Scientist: A phenylalanine in a loop near the C-terminus stands out at this site on the target, a Sigma-70 family RNA polymerase sigma factor, or perhaps one domain of it.

The target reads: MGNKRMNISDFTKSEIEVLESECNFTPDENELFLLRAQNFTLEQSAERMNISSKTAYRINIKIKNKIRKVIFKSCP

The starting binder, a nanobody, reads: QVQLVEYGGGSVQAGGYLRLSCVASGSTISSYVMGWYRQAPGKERELVASIFGPSITDYADSVKGRFTISRDNAKNTVYLQMNSLKPEDTAVYYCAAYLLSRGRKYYWGQGTQVTVSS

Co-folded model of the target and the binder:
């Protein structure tokens, strides 16, 4: 059974704005988030940000974890 | 604004399966975070599974590998496929919806009983 994966490019503009305001991204996280939302690959994003692919991968994991926490806040 | 009605609850023996449906009206569900919650007598309501967009999902640890949440936007419906049911899964199951806007408002169905007997 395959795992479903988060595609940041699938969020609407209004969803992107909410996530930017609620996820408390660091500057590097926010830059990568916006590039991924514009459908840049992780490798293209790393090149544009002048960081290694390994660093971009680590930031991408942090971004996805923060997004999941905002989307799936426990309770009502 | 959005109204939710759950279907598919019932009684089943341990090891069995059920499929719950949550039919929405009043608004399209495509922009909502949709979820299934459950509450057993004397216990707190807990998240079972939730879905946002076409494929972003979350599951309680106790149901991973056994339950699958899915949505059909054309039918304005969210499903919970429950396999390998255990007596511990006995609860009232509620469908819920909310937007990712500030001040999040939750909309709830009235619930459907699931009873799993040994």
């Amino acid at each position: 059974m395959g795992n479903k994966r988060m595609n940041i490019s699938d969020f609407t503009k209004s969803e992107i704005e909410v996530l930017e305001s609620e996820c408390n991204f660091t500057p590097d996280e926010n830059e990568l988030f916006l590039l991924r939302a514009q459908n840049f690959t992780l490798e293209q994003s790393a090149e544009r940000m002048n960081i290694s692919s390994k660093t971009a991968y680590r930031i991408n994991i942090k971004i996805k974890n923060k997004i999941r926490k905002v989307i799936f806040k426990s309770c009502p | 604004q959005v109204q939710l009605v759950e279907y598919g609850g019932g009684s089943v023996q341990a090891g069995g399966y059920l499929r719950l449906s949550c039919v929405a009206s009043g608004s399209t569900i495509s922009s909502y975070v949709m979820g299934w919650y459950r509450q057993a007598p004397g216990k707190e309501r807990e998240l079972v599974a939730s879905i946002f967009g076409p494929s972003i999902t979350d599951y309680a640890d106790s149901v991973k590998g056994r339950f699958t949440i899915s949505r059909d936007n054309a039918k304005n419906t969210v499903y919970l496929q429950m396999n390998s049911l255990k007596p511990e899964d006995t609860a009232v199951y509620y469908c819920a919806a909310y937007l990712l806007s500030r001040g999040r408002k939750y909309y709830w169905g009235q619930g459907t009983q699931v009873t799993v007997s040994s």

Colleague: All structures and binding outcomes here are computed, not measured. Numbering is sequential along each chain, without an antibody scheme. The binder's CDR2 loop meets target Phe72, along with Phe11 and Arg68, while CDR3 reaches target Val18, Ile71 and Pro76.

Scientist: We begin with binder mutations F52N, T57Q and R104N. Phe52 rests against target Phe11, Glu15 and Ile71, Thr57's backbone hydrogen-bonds to target Arg68, and Arg104 pairs with target Glu22, beside Lys73. Is binding left intact?

Colleague: No, predicted binding is severely impaired, with no reliable placement. Losing an aromatic ring and a salt bridge together may be responsible.

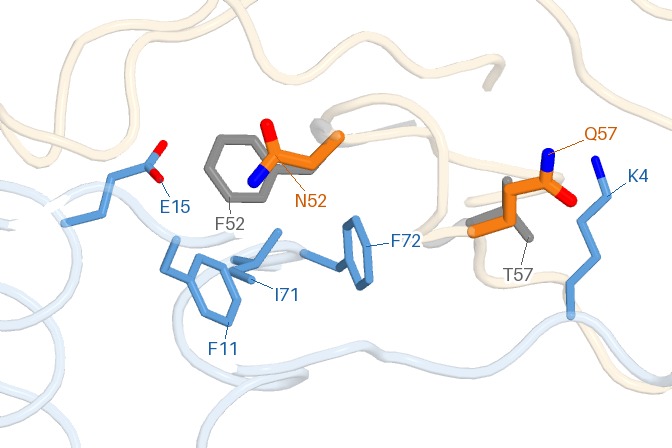
F52N and T57Q near target Phe11, Glu15 and Ile71, with old side chains gray, new ones orange and target residues blue. Only one of the repeated predictions is pictured each time, with dashes for its possible hydrogen bonds; the description keeps to bonds found in a majority of the models.

Scientist: Thr28 has no lasting contact, while Tyr98 hydrogen-bonds to target Ile71's backbone. Which way does binding move with T28S and Y98R?

Colleague: Downward, in the prediction, and the pose is uncertain. The tyrosine is the likelier loss, since it engages the target.

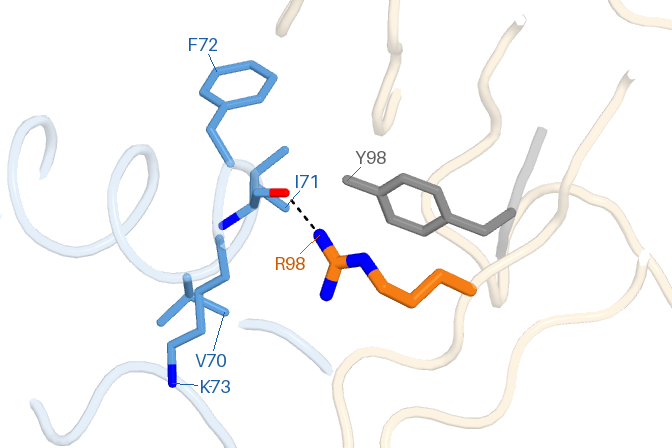
Y98R beside target Ile71, Phe72 and Lys73.

Scientist: Take I51S, S55G and Y106L. Ile51 and Ser55 only graze the target; Tyr106 lies against target Cys75 and Pro76, hydrogen-bonding to the former's backbone. Worth pursuing?

Colleague: No, it is predicted to bind worse, without a settled pose. Leucine cannot make that bond, though the other mutations may also loosen CDR2.

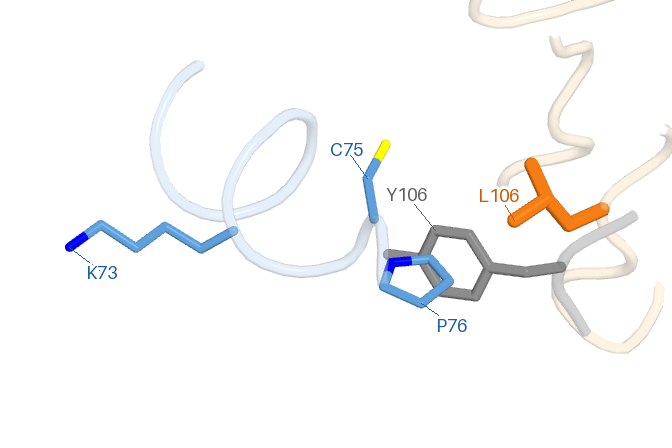
Y106L beside target Cys75 and Pro76.

Scientist: F52L, I56S and Y98I replace the two rings by target Ile71, plus Ile56, which touches target Met6, Phe11 and Phe72. Do they reduce affinity?

Colleague: Yes, computed affinity falls, and no clear pose emerges. Smaller side chains probably cover this hydrophobic patch less well.

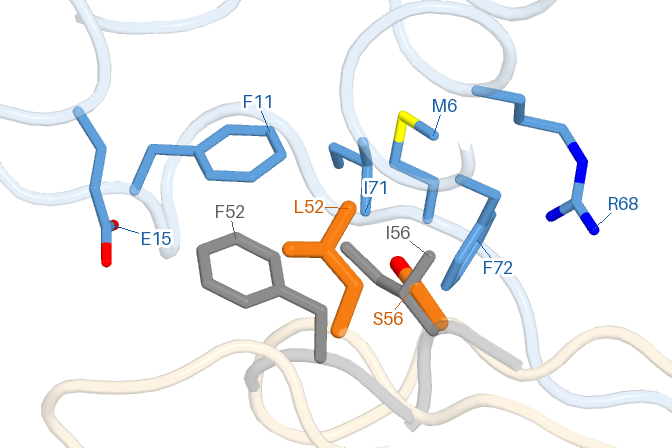
I56S and F52L overlaid on the earlier pose, near target Met6, Phe11 and Phe72.

Scientist: F52I changes the ring against target Phe11, and R102S an arginine skimming target Glu22. Stronger or weaker?

Colleague: Weaker, as modelled, with placement unresolved. Branched isoleucine may fit poorly where a flat ring lies, but the mutations aren't separated.

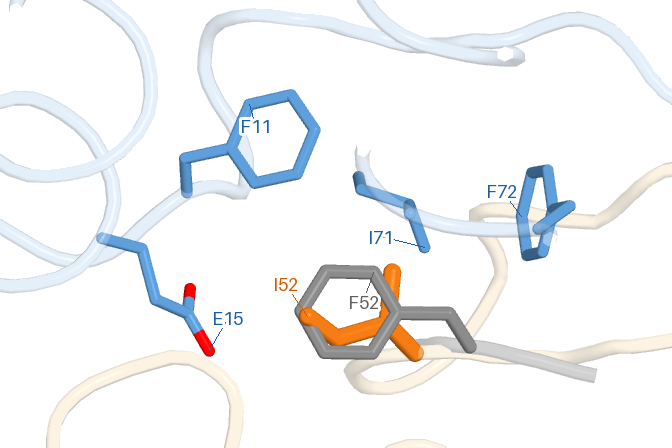
F52I among target Phe11, Glu15 and Ile71.

Scientist: Next come I56G, D58E and Y106L. Ile56 and Asp58 touch target Phe72, Asp58 pairs with target Arg68, and Tyr106 meets target Cys75 and Pro76. Does binding hold?

Colleague: No, predicted binding drops sharply, with no dependable pose. Glycine removes a hydrophobic side chain and adds flexibility, both plausibly costly.

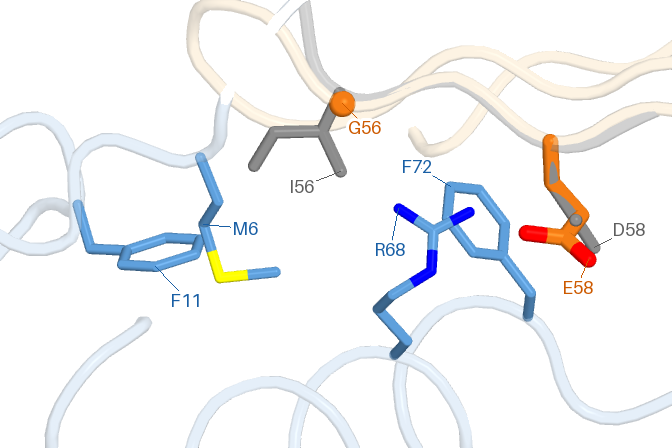
I56G and D58E overlaid on the earlier pose, near target Phe11, Arg68 and Phe72.

Scientist: D58E and Y106A again change the partners of target Arg68 and Cys75. In which direction does binding go?

Colleague: Upward: predicted binding improves, making this the current lead. Glu58 keeps the salt bridge and packing. Ala106 gives up target Cys75 but retains Pro76, while binder Tyr37 gains a hydrogen bond to target Lys73's backbone. A longer acid and less bulk may let the surfaces settle together differently.

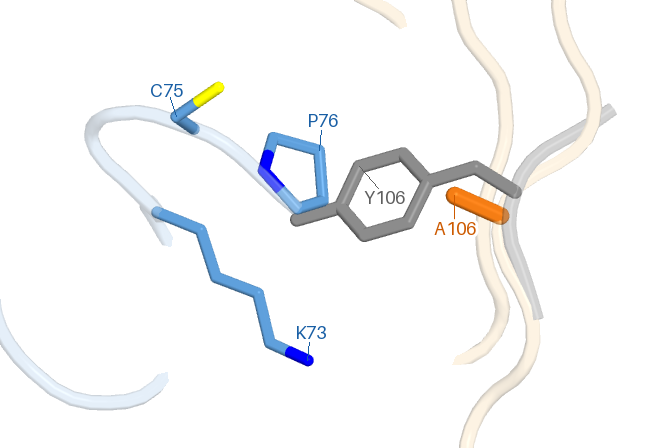
Y106A beside target Lys73, Cys75 and Pro76.

Scientist: In that lead, Phe52, Tyr98 and Leu100 all contact target Ile71, and Leu100 also meets target Glu15 and Leu19. Are F52W, Y98M and L100S worth pursuing?

Colleague: No, expected binding is far worse, and the pose is undetermined. Disturbing so much of the packing around target Ile71 probably explains it.

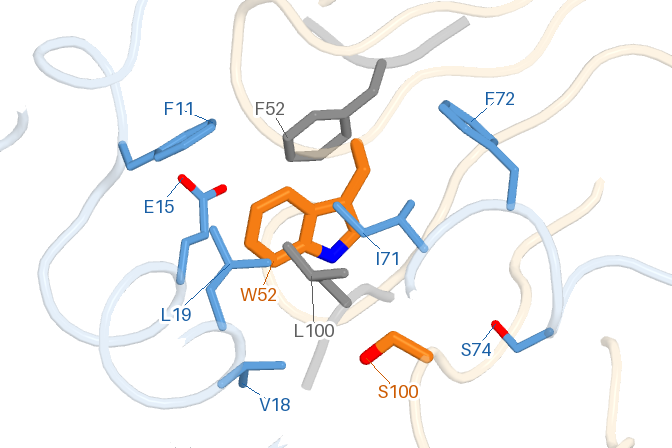
F52W and L100S near target Phe11, Leu19 and Ile71.

Scientist: L100P replaces that same leucine, and R102V an arginine brushing target Val18. Does affinity fall?

Colleague: Yes, modelled affinity decreases. The binder shifts, and Val102 has no stable partner. Pro100 touches target Val18 and Ile71 but misses Glu15 and Leu19, perhaps being too short or too rigid.

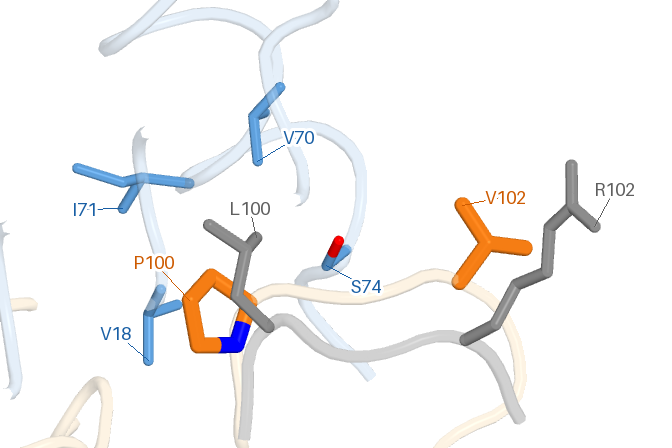
L100P and R102V near target Val18 and Ile71, with the old binder overlaid on the new pose.

Scientist: With L100W and A106H, changing the leucine on target Leu19 and the alanine on target Pro76, is binding stronger or weaker?

Colleague: Weaker, by prediction. Trp100 spreads onto target Phe11, Val18 and Val70, and His106 hydrogen-bonds to target Ser74's backbone. However, binder Tyr37 loses its hydrogen bond and Val33 leaves target Ile71, suggesting that bulk displaces other contacts.

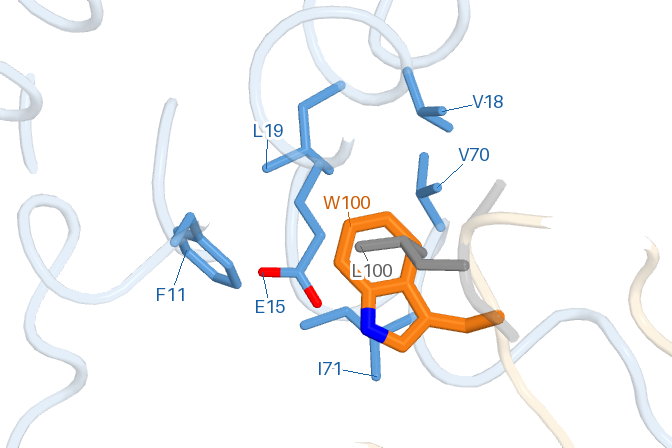
L100W among target Phe11, Val18, Leu19 and Val70.

Scientist: This step combines F52M, G53R and S101T. Phe52 contacts target Phe11, Ile71 and Phe72, Gly53 has no regular partner, and Ser101 grazes target Val18. Is binding preserved?

Colleague: Yes, and predicted to improve, so this becomes the current lead. Met52 keeps the ring's partners, Thr101 stays peripheral, and Arg53 forms a salt bridge with target Glu15, a plausible source of the gain.

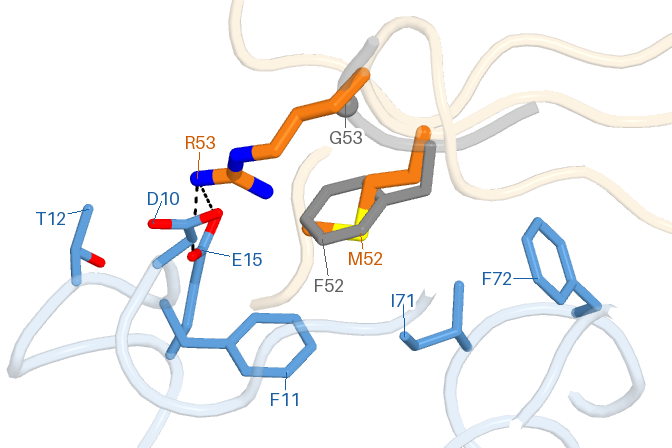
F52M and G53R near target Phe11, Glu15 and Ile71.

Scientist: Ser50 and Ile56 both lean on target Phe72, and Arg53 holds that bridge. Where do S50T, R53H and I56K send binding?

Colleague: Steeply downward in the prediction, leaving no trustworthy pose. Histidine is mostly uncharged, and lysine brings charge into a hydrophobic patch; either could hurt.

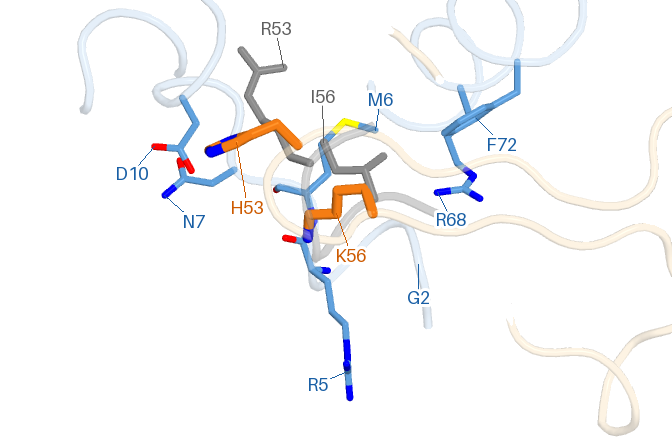
I56K and R53H overlaid on the earlier pose, near target Met6, Asp10 and Phe72.

Scientist: R53S, L100N and A106L alter the bridge to target Glu15, the leucine against target Val18, Leu19 and Ile71, and the alanine on target Pro76. Worth taking further?

Colleague: No, computed binding is much worse, with no convincing placement. Polar asparagine probably suits the leucine's greasy surroundings poorly, and losing the arginine may compound that.

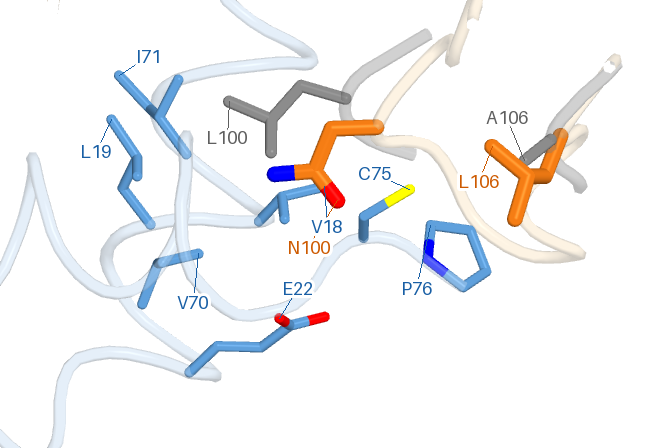
L100N and A106L overlaid on the earlier pose, near target Leu19, Ile71 and Pro76.

Scientist: Ile51 skims target Phe72, Leu100 sits as before, and Arg102 brushes target Val18 and Glu22. Do I51L, L100F and R102P lower affinity?

Colleague: Yes, predicted affinity declines. Phe100 adds target Val70 and Pro102 settles against target Val18, but binder Met52 loses target Phe72. A ring at 100 may again disturb neighbouring packing.

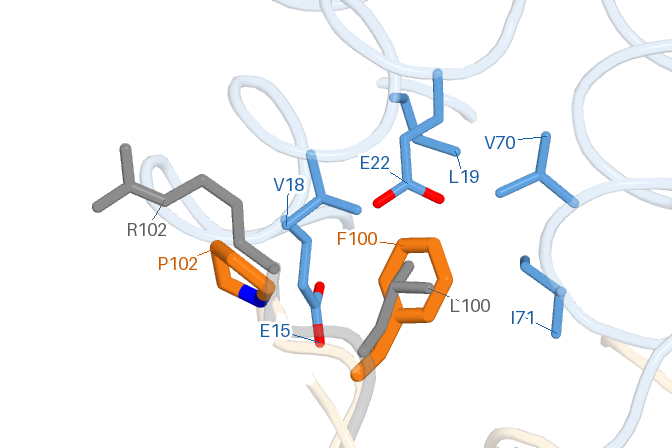
L100F and R102P near target Val18, Leu19 and Val70.

Scientist: Consider V33M, R53K and R104H. Val33 touches target Ile71 and Phe72, Arg53 pairs with target Glu15, and Arg104 engages target Glu22, Ser74 and Pro76. Stronger or weaker?

Colleague: Weaker, as computed. Lys53 keeps its bridge, but His104 disengages. The binder shifts, Met33 and Met52 miss target Phe72, and Tyr98 loses its bond to target Ile71. Any of these losses could contribute.

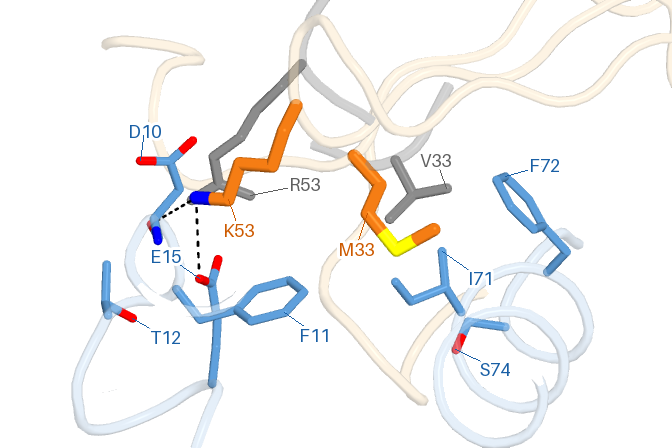
R53K and V33M near target Glu15, Ile71 and Phe72.

Scientist: Thr101 lightly touches target Val18, Arg104 pairs with target Glu22, and Ala106 meets target Pro76. Do T101L, R104V and A106Y leave binding intact?

Colleague: No, modelled binding suffers. Leu101 stays marginal and Tyr106 adds target Lys73, but Val104 loses contact and binder Tyr98 leaves target Pro76. The missing bridge or crowding from the restored tyrosine may matter.

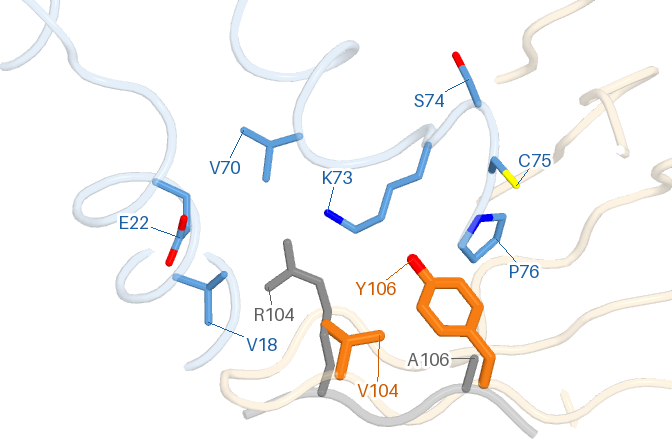
A106Y and R104V near target Glu22, Lys73 and Pro76.

Scientist: S55D, L100R and R104T replace a serine grazing target Arg5, the leucine on target Leu19 and Ile71, and target Glu22's partner. Which way does binding move?

Colleague: Far downward, by prediction. Arg100 abandons the hydrophobic contacts to pair with target Glu15, which binder Arg53 loses. Asp55 approaches the like charge of target Asp10, and Thr104 detaches. The new bridge apparently cannot repay those costs.

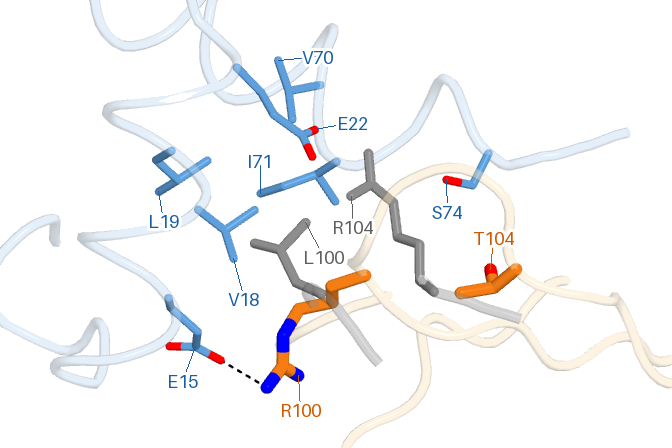
L100R and R104T near target Glu15, Leu19 and Glu22.

Scientist: Met52 lies against target Phe11, Ile71 and Phe72, Arg53 pairs with target Glu15, and Thr101 skims target Val18 and Glu22. Are M52F, R53Q and T101G worth pursuing?

Colleague: Yes, predicted binding is better, making this the current lead. Phe52 contacts target Phe11, Glu15 and Ile71. Gln53 trades the bridge for contact with target Phe11 and a hydrogen bond to target Asp10's backbone. The backbones of Gly101 and Arg102 bond to target Lys73 and Glu22 respectively, perhaps because glycine lets CDR3 bend closer.

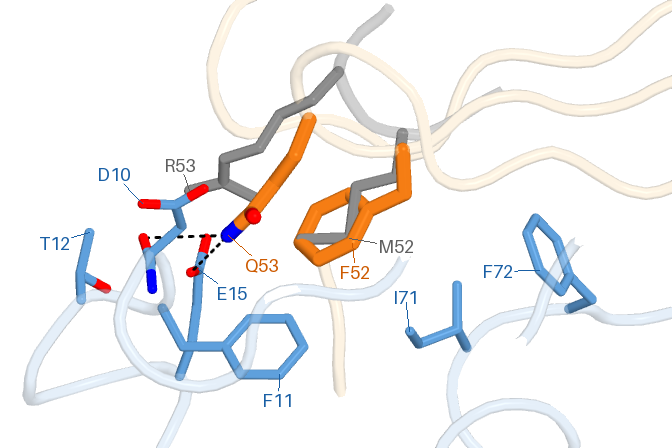
M52F and R53Q near target Asp10, Phe11 and Glu15.

Scientist: Which design is best overall?

Colleague: That one, carrying G53Q, D58E, S101G and Y106A. It is predicted to bind far better than the start, with a confidently modelled interface.

Its sequence is: QVQLVEYGGGSVQAGGYLRLSCVASGSTISSYVMGWYRQAPGKERELVASIFQPSITEYADSVKGRFTISRDNAKNTVYLQMNSLKPEDTAVYYCAAYLLGRGRKAYWGQGTQVTVSS

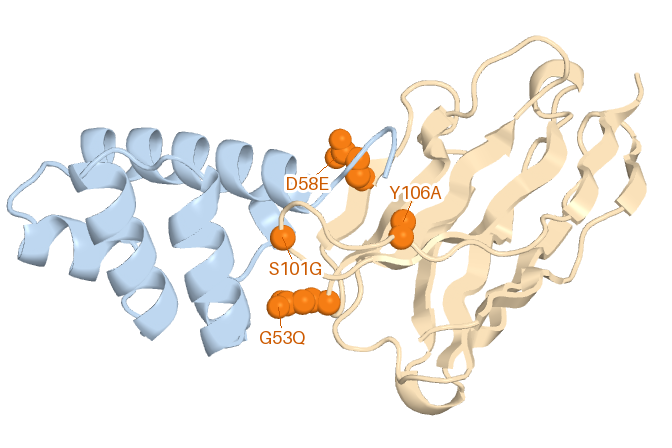
The final complex, with target pale blue, binder pale orange and side chains differing from the start as orange spheres.

Scientist: So what does this target want from a binder?

Colleague: The predictions favor hydrophobic cover over target Phe11, Ile71 and Phe72, supplied by binder Val33, Ile56 and phenylalanine or methionine at 52, with Leu100 against target Val18 and Leu19. Around that core, they favor an acid at binder 58 for target Arg68, and hydrogen bonds to the target's backbone from Tyr37, Gln53 and Tyr98. Small residues at binder 101 and 106 accompany gains, though no mutation is assessed alone.

They disfavor variants with polar or charged residues at binder 56 or 100, or with Tyr98 replaced. Variants lacking Arg104 also fare worse, although it is not among the final design's main contacts. Large rings at 100 look best avoided too: they touch more of the target, yet those designs are predicted to bind more weakly.